Substitutions in a minibinder against a Psychrosphaera DUF3019 protein

The target was a DUF3019 domain-containing protein from unclassified Psychrosphaera.

Target sequence: MNRFALIVFLTCFVVNAYGVEKPNVLAISPEMCVTHIGKEHCQLEFNIKVEFQDVTDFCIVIDDPHFVDCFVQTDKLLKRYSLPLTESTYLQIKDKNDELLAAQLLSVAKIKAKKTRPRRNLGWVLF

Starting binder sequence: EEEEEDKRILFKALQQAATSSMSLEQIEKILDNILYGYWDSFKREERREIIRLIERVLRYKEEQGASEEAISYLREVLRELQ

The two are predicted to dock like this:
């Protein structure tokens, strides 16, 4: 190892340590949806709250299903989304340089119930 | 083992319904899994806790001014459970 390689390595680390501005608040509610009996997917409707110390350019990103919603010069966001999910996935907050600022797992709970009571209006046979 | 994990997930999901703006559709799916999927496998103490959680969900929805459809659904579920 020589001094040139060490200097380059240290410079890269310092650059990566600076300029990452993380949100003060990332709150998603609800963060889980449960599939209906015998189904493999669910529609998750959720509120997301994102707050930064100062106005920031950021995107809300999900890889699968593909979803991107971007905001400029925003320090407080409260928004509601509805997304079809088949697998648990991360909702990501990314900056303008595609750097990850925060993430929250959105969960799909695939319930394997074996017993289904006969369906009749709201008078389902519960007793 | 898989059944016990499902039951824990369903309890957690129902708890979220009492503290979030969860849609009626999501609540119906949770309750379908609890009441029509796993009800017979819950112990008496667990069933009592589920009923208390549903009561909390109803109170929360009333406080948030939820639709009459959501309120009526939850009241009917509780009526069916006592």
């Amino acid at each position: 190892m020589n001094r040139f390689a060490l200097i380059v390595f240290l410079t890269c680390f310092v650059v990566n340590a600076y300029g990452v501005e993380k949100p003060n608040v990332l709150a998603i509610s609800p963060e889980m949806c449960v599939t209906h009996i015998g189904k493999e997917h669910c529609q998750l409707e959720f509120n997301i709250k994102v707050e930064f110390q100062d106005v920031t350019d950021f995107c809300i990103v999900i890889d699968d299903p593909h979803f991107v919603d971007c905001f400029v010069q925003t320090d407080k966001l409260l928004k509601r989304y509805s997304l079809p999910l088949t697998e648990s996935t991360y909702l990501q907050i990314k900056d303008k340089n595609d750097e990850l600022l925060a993430a929250q797992l959105l969960s799909v709970a695939k319930i394997k119930a074996k017993k289904t009571r006969p369906r009749r209006n709201l008078g389902w046979v519960l007793f | 083992e898989e059944e016990e994990e499902d039951k824990r997930i369903l309890f957690k999901a129902l708890q979220q319904a009492a503290t979030s703006s969860m849609s009626l559709e999501q609540i119906e799916k949770i309750l379908d899994n609890i009441l029509y999927g796993y009800w017979d496998s819950f112990k008496r103490e667990e069933r009592r806790e589920i009923i208390r959680l549903i009561e909390r969900v109803l109170r929360y929805k009333e406080e948030q001014g939820a639709s009459e459809e959501a309120i009526s659904y939850l009241r009917e579920v509780l009526r069916e459970l006592q």

All structures and binding effects described here were predicted by computation, and none is an experimental result.

1. I9L+Q16L+Q26L sharply lowered computed binding relative to the starting design, the current lead. Binder Ile9 had packed against target Ile111, while Gln16 and Gln26 had hydrogen-bonded to the backbone of target Glu31 and Glu45. Leucine side chains cannot form such bonds, a possible cause, but the mutant could not be placed reliably and no substitution was isolated.

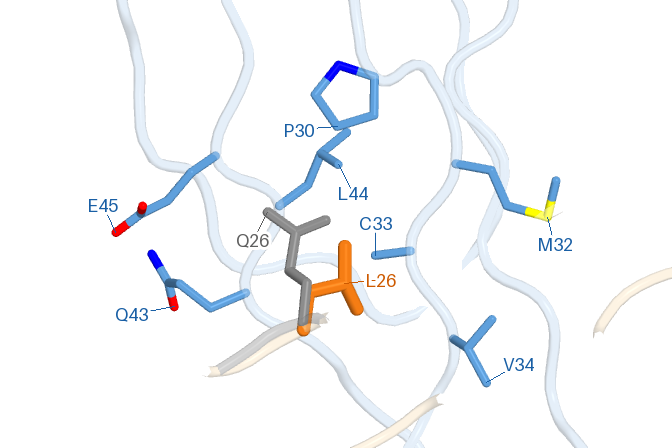
Q26L, with the mutant overlaid on the earlier pose, near target Cys33, Val34 and Glu45 (old side chain gray, new orange, target blue). In every panel, a dashed line is a polar contact in that particular model; only those that persist from model to model count as bonds in the text.

2. The L10A mutant was predicted to bind far more weakly. Leu10, in the binder's first helix, had rested on target Ile111. With alanine there, no dependable binding arrangement emerged, suggesting that a methyl group was too small to maintain this hydrophobic contact.

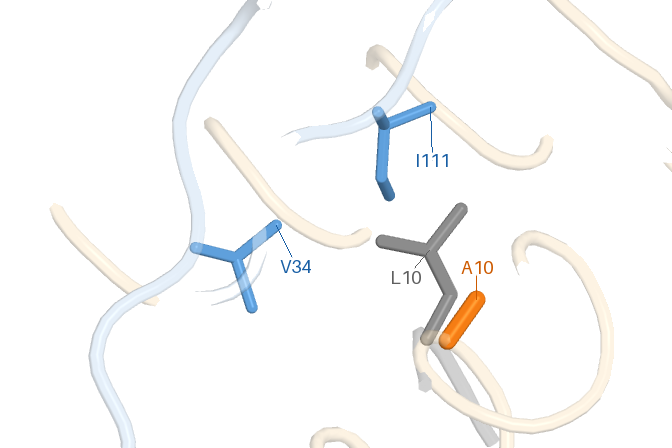
L10A beside target Val34 and Ile111.

3. Y38M left computed binding essentially unchanged and was not kept. Tyr38, in the binder's second helix, had packed on target Ala113, whereas methionine only grazed target Ile111. Binder Trp39 gained contact with target Arg119, and binder Gln26 lost its hydrogen bond. The aromatic ring appeared dispensable in this background.

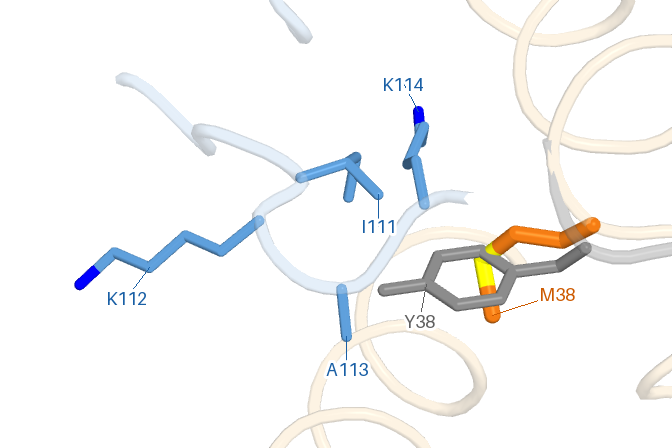
Y38M with target Ile111 to Lys114.

4. With S20N+Q26R+Y38F, computed binding fell steeply. Binder loop residue Ser20 had lain against target Ser29 and Pro30, Gln26 had bonded to target Glu45, and Tyr38 had touched target Ala113. Larger side chains at 20 and 26 may have fitted poorly, but the modelled complex was too uncertain to tell.

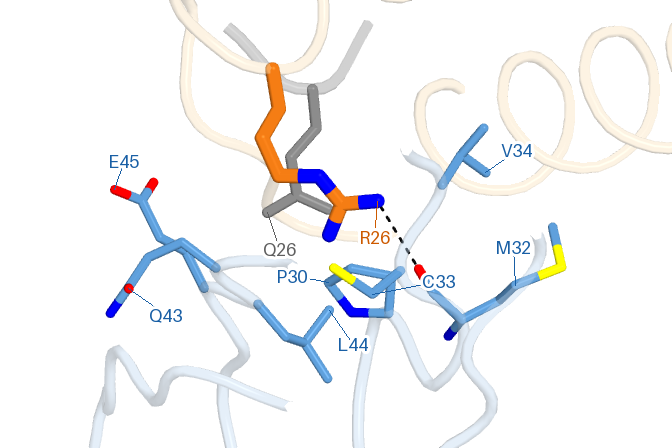
Q26R near target Cys33, Val34 and Glu45.

5. L10F+K29L+D40G+E76D was predicted to bind more weakly. Binder Phe10 still met target Ile111, and Leu29 reached target Val34 and Ile111 as well as His36, which lysine had touched. However, Gly40 gave up a salt bridge to target Arg117, and Asp76 lost contact with target Leu122. The binder shifted, pulling its Asp6 and Ile9 off Ile111. These losses probably outweighed the gains.

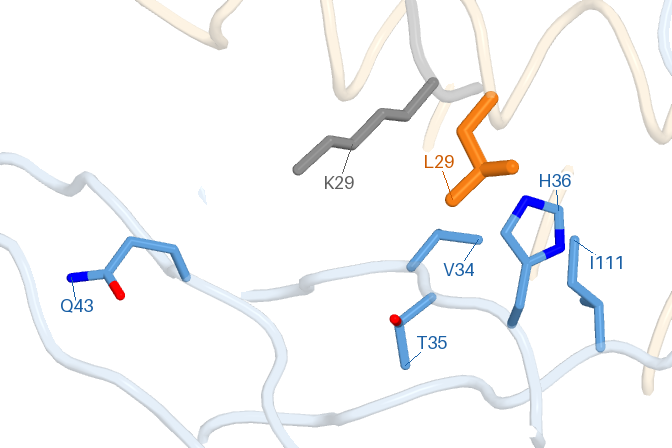
K29L beside target Val34, His36 and Ile111.

6. Computed binding dropped heavily for L10Y+T19A+Y38L. Binder Leu10 and Tyr38 had packed on target Ile111 and Ala113, while Thr19 had only brushed target Ser29. The mutant's position was unresolved. A bulky ring with a hydroxyl may have suited Ile111 poorly, although the other substitutions could have contributed.

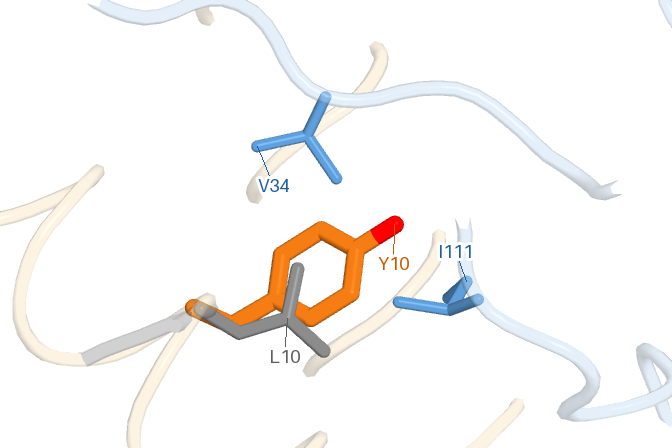
L10Y beside target Val34 and Ile111.

7. E2F lowered computed binding. Glu2, near the binder's N-terminus, had lain against target Lys112, but phenylalanine found no lasting partner. The bonds from binder Gln26 to target Glu45 and binder Asp40 to target Arg117 also disappeared. An acidic residue plausibly suited the neighbouring lysine better than an aromatic one.

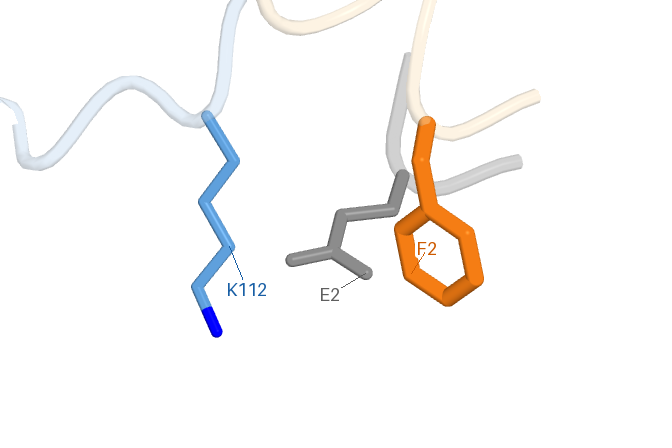
E2F near target Lys112.

8. The Y73W mutant was predicted to bind more weakly. Tyr73, in the binder's fourth helix, had packed on target Leu122, and the larger tryptophan met target Trp124 instead. Binder Ala13 and Leu31 gained contacts with target Met32 and Trp124, respectively, while Gln26 lost its hydrogen bond. These exchanges did not clearly explain the decline.

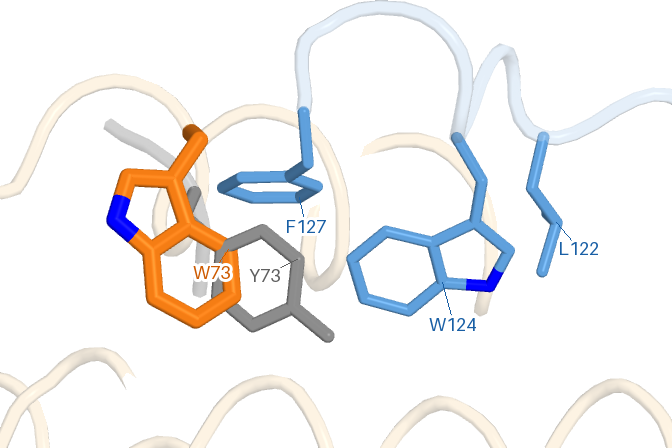
Y73W with target Leu122, Trp124 and Phe127.

9. A13H+T19G+Y38F brought a large fall in computed binding. Binder Ala13 had lightly touched target Met32 and Val34, Thr19 had grazed target Ser29, and Tyr38 had met target Ala113. No trustworthy complex was obtained. Histidine may have crowded the interface, or glycine may have loosened the first helix.

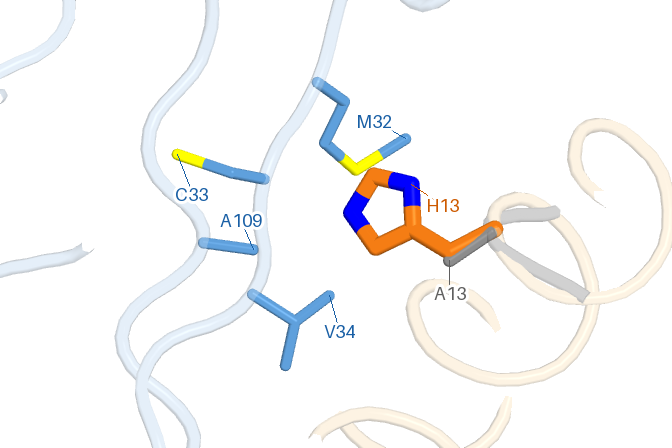
A13H, with the mutant overlaid on the earlier pose, near target Met32, Val34 and Ala109.

10. Computed binding went up with Y36D, which became the current lead. Tyr36, in the binder's second helix, had packed on target Arg117 and Trp124, whereas aspartate lay against target Arg119. Negative charge probably complemented this arginine-rich loop. Binder Gln26 again lost its bond to target Glu45, which was evidently not essential.

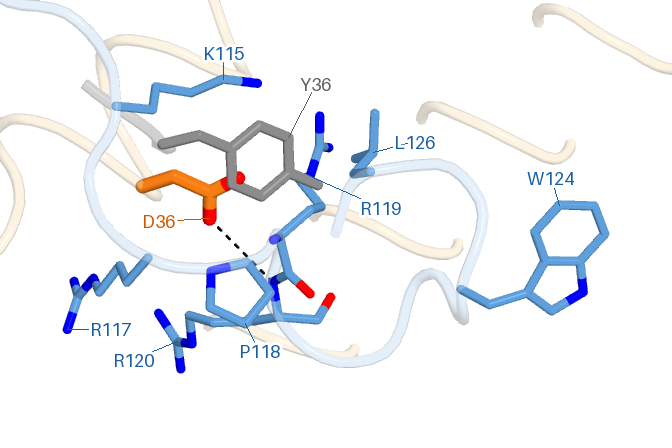
Y36D with target Arg117, Arg119, Arg120 and Trp124.

11. D6Y+D36L+I71L was predicted to bind much more weakly. Binder Asp6 had packed on target Ile111 and bonded to the backbone of target Lys112 and Ala113, Asp36 had met target Arg119, and Ile71 had no regular target partner. The mutant could not be positioned with confidence. Removing two acids facing a basic loop was a plausible cause.

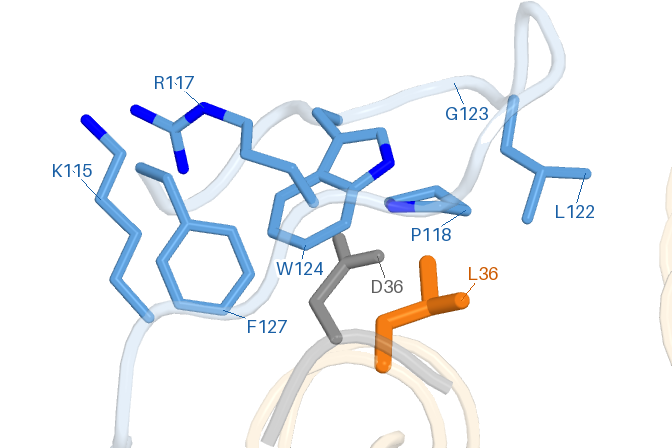
D36L near target Lys115, Arg117 and Trp124.

12. For S20D+Y38E+E76D+E80M, computed binding went down substantially. Binder Asp20 hydrogen-bonded to target Ser29 but left Pro30, Glu38 lost the tyrosine's contact with target Ala113, and position 76 remained unengaged. Binder Met80 packed on target Trp124, where glutamate had skimmed target Arg120 and Asn121. The binder moved, and the loss of its Leu10, Ser21 and Asp40 contacts with target Ile111, Asn47 and Arg117 probably contributed.

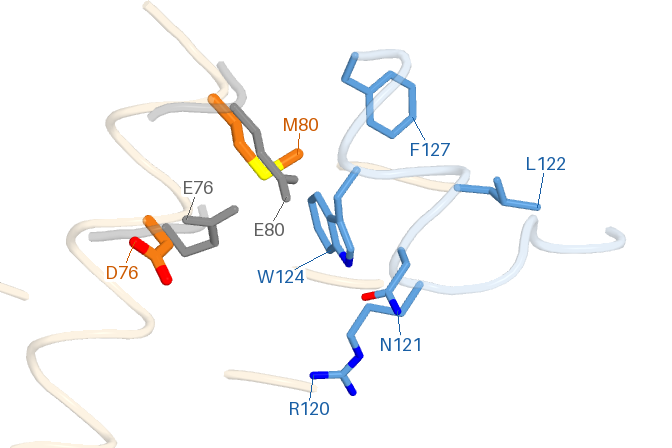
E80M and E76D near target Arg120, Leu122 and Trp124.

13. K29F was predicted to bind more tightly and became the current lead. Lys29, in the binder's second helix, had only skimmed target Val34 and Thr35. Phenylalanine packed against both, and against target His36 and Ile111. Covering this partly hydrophobic strand surface with a flat ring apparently outweighed binder Ile30's lost contact with Val34.

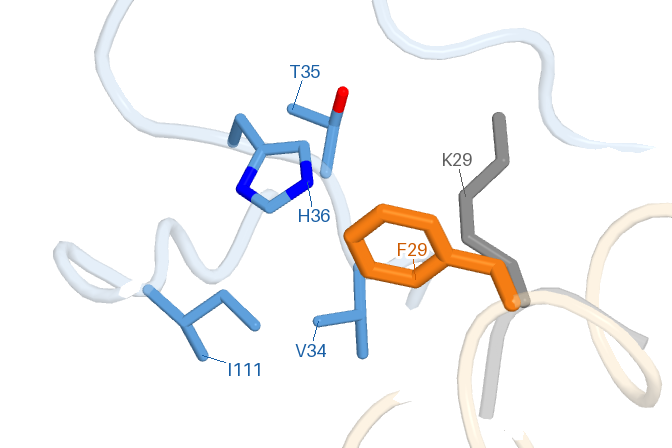
K29F against target Val34, Thr35, His36 and Ile111.

14. D6S+L35R+I50V raised computed binding and was carried forward. Binder Ser6 retained the contacts with target Ile111 and Lys112, though not Ala113. Binder Leu35 had packed on target Arg120, whereas Arg35 sat near the like-charged target Arg119, and position 50 stayed off the interface. The binder shifted, its Glu2 leaving Lys112, its Glu3 forming a salt bridge with target Lys114 and its Asn33 bonding to target His36. These new bonds may have explained the gain, which could not be assigned to one substitution.

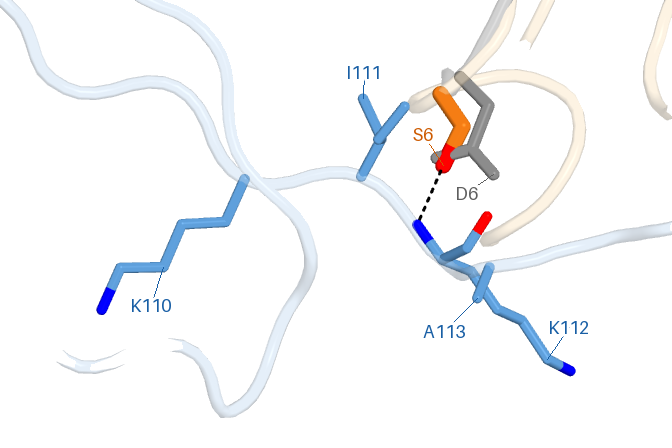
D6S beside target Lys110 to Ala113.

15. Computed binding stayed about level with G37D, so the current lead was retained. Binder Gly37 had barely reached target Lys114 to Thr116, while Asp37 packed on and hydrogen-bonded to both Lys114 and Thr116. Binder Asp36 lost its backbone bond to Thr116, and Glu3 its packing on Lys114, so gains and losses seemingly cancelled.

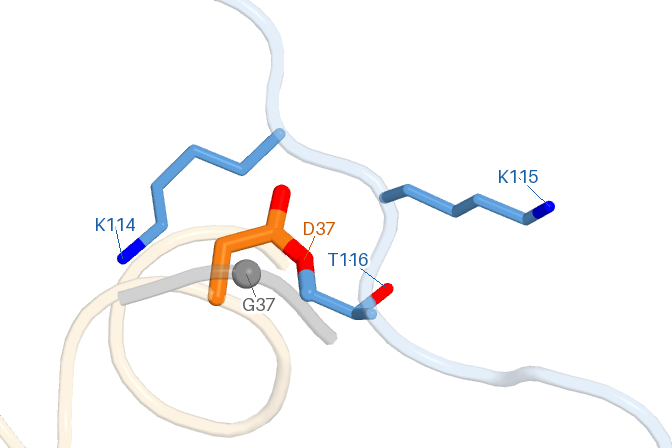
G37D with target Lys114, Lys115 and Thr116.

16. The I9L+L24Q+F29K mutant was predicted to bind more weakly. Binder Leu9 kept target Ala109 and Ile111 but lost Val34, and position 24 had no steady partner in either form. Binder Lys29 retained only target Thr35 and His36. The arrangement shifted, breaking binder Glu3's salt bridge and redirecting Asn33 to the target backbone. Poorer coverage of Val34 and Ile111 was a likely factor, consistent with mutant 13.

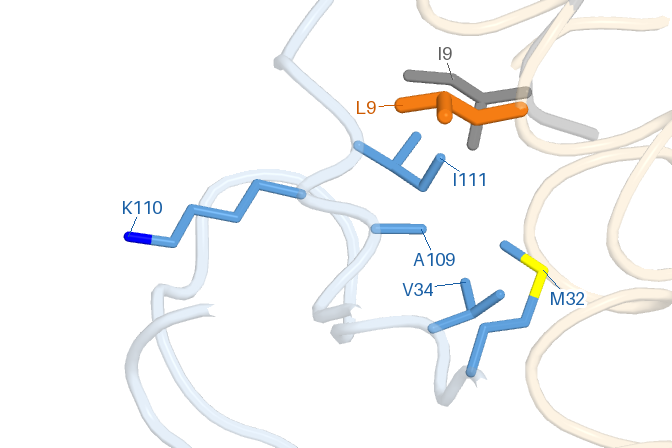
I9L near target Val34, Ala109 and Ile111.

17. S20D+E28K+F29S+S67V greatly reduced computed binding. Binder Asp20 added a hydrogen bond to target Ser29, Lys28 grazed target His36 instead of Val125, and position 67 stayed unengaged. Binder Ser29 bonded to the backbone of target Val34 and His36 but no longer reached Ile111. As the binder shifted, its Ser6, Ile9 and Ala13 also lost contacts. The new polar bonds apparently failed to replace the lost packing.

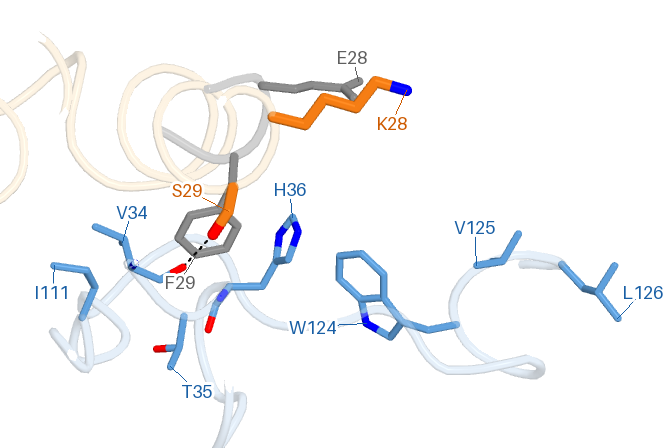
F29S and E28K near target Val34, His36, Ile111 and Val125.

18. A13G+S21D+K61V+E80D was predicted to bind more tightly and became the current lead. Binder Gly13 touched target Met32 more lightly than alanine had, while Gln16 gained packing on target Pro30 and a bond to the Met32 backbone. Binder Asp21 kept serine's bonds to target Asn47 and Arg80, and position 61 remained off the interface. The backbone of binder Asp80 newly bonded to target Arg120. Extra room at 13 or negative charge near Arg80 may have helped, but neither was tested alone.

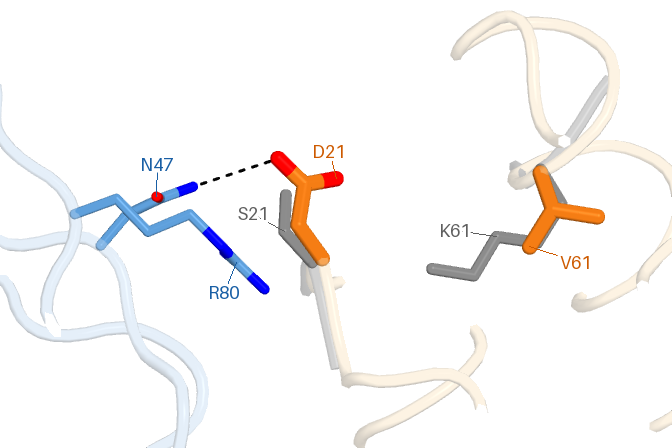
S21D and K61V, with target Asn47 and Arg80.

19. S6E made no appreciable difference to computed binding and was not adopted. Binder Glu6 still packed on target Ile111 but lacked serine's bond to the Lys112 backbone. Binder Glu3 regained packing on target Lys114, perhaps compensating.

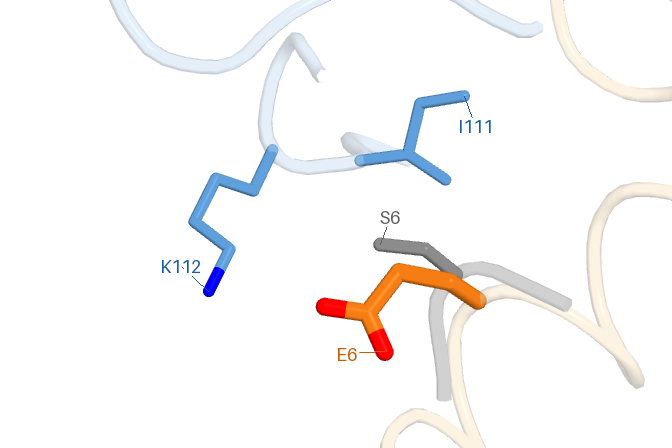
S6E beside target Ile111 and Lys112.

Mutant 18 was the best design overall, combining Y36D, K29F, D6S+L35R+I50V and A13G+S21D+K61V+E80D. It was predicted to bind far more tightly than the starting design, with a confidently modelled interface.

Final binder sequence: EEEEESKRILFKGLQQAATSDMSLEQIEFILDNIRDGYWDSFKREERREVIRLIERVLRYVEEQGASEEAISYLREVLRDLQ

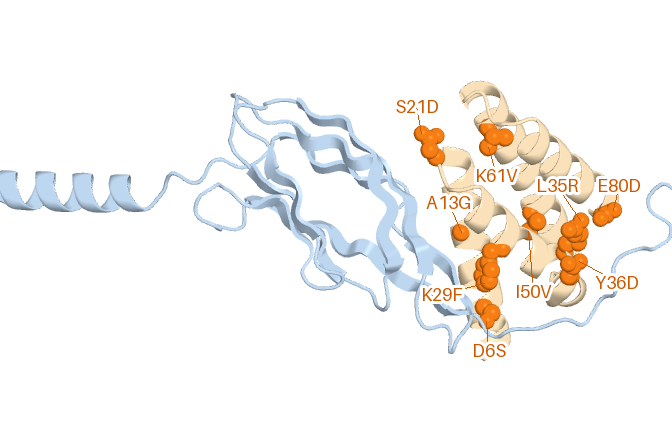
The final complex, with the target pale blue, the binder pale orange and side chains differing from the start as orange spheres.

The predictions favored hydrophobic coverage of target Val34 and Ile111 by binder Ile9, Leu10, Phe29 and Ile30. The clearest evidence supported leucine over alanine at 10 and phenylalanine over lysine at 29. Around this core, the final model placed binder Gln16 and Gln26 in hydrogen bonds with the target backbone at Glu31, Met32 and Val34, with binder Asn33 bonded to target His36 and Asp21 to target Asn47 and Arg80.

Toward the target's basic loop, the predictions favored acidic side chains, with binder Glu3 pairing with target Lys114, and binder Asp32 and Asp36 with target Arg119. Only Asp36 was shown to help on its own, and another acid at 37 added nothing. Binder position 6 accepted serine or glutamate, and position 38 had tolerated methionine.

The predictions argued against alanine at binder position 10, phenylalanine at 2 and tryptophan at 73. Aromatic residues at 6 or 10, histidine at 13, serine at 29 and replacements of Gln16, Ser20 or Gln26 also accompanied weaker computed binding, though only in combined mutants. New contacts tended not to help when the packing on target Val34 and Ile111 was disturbed.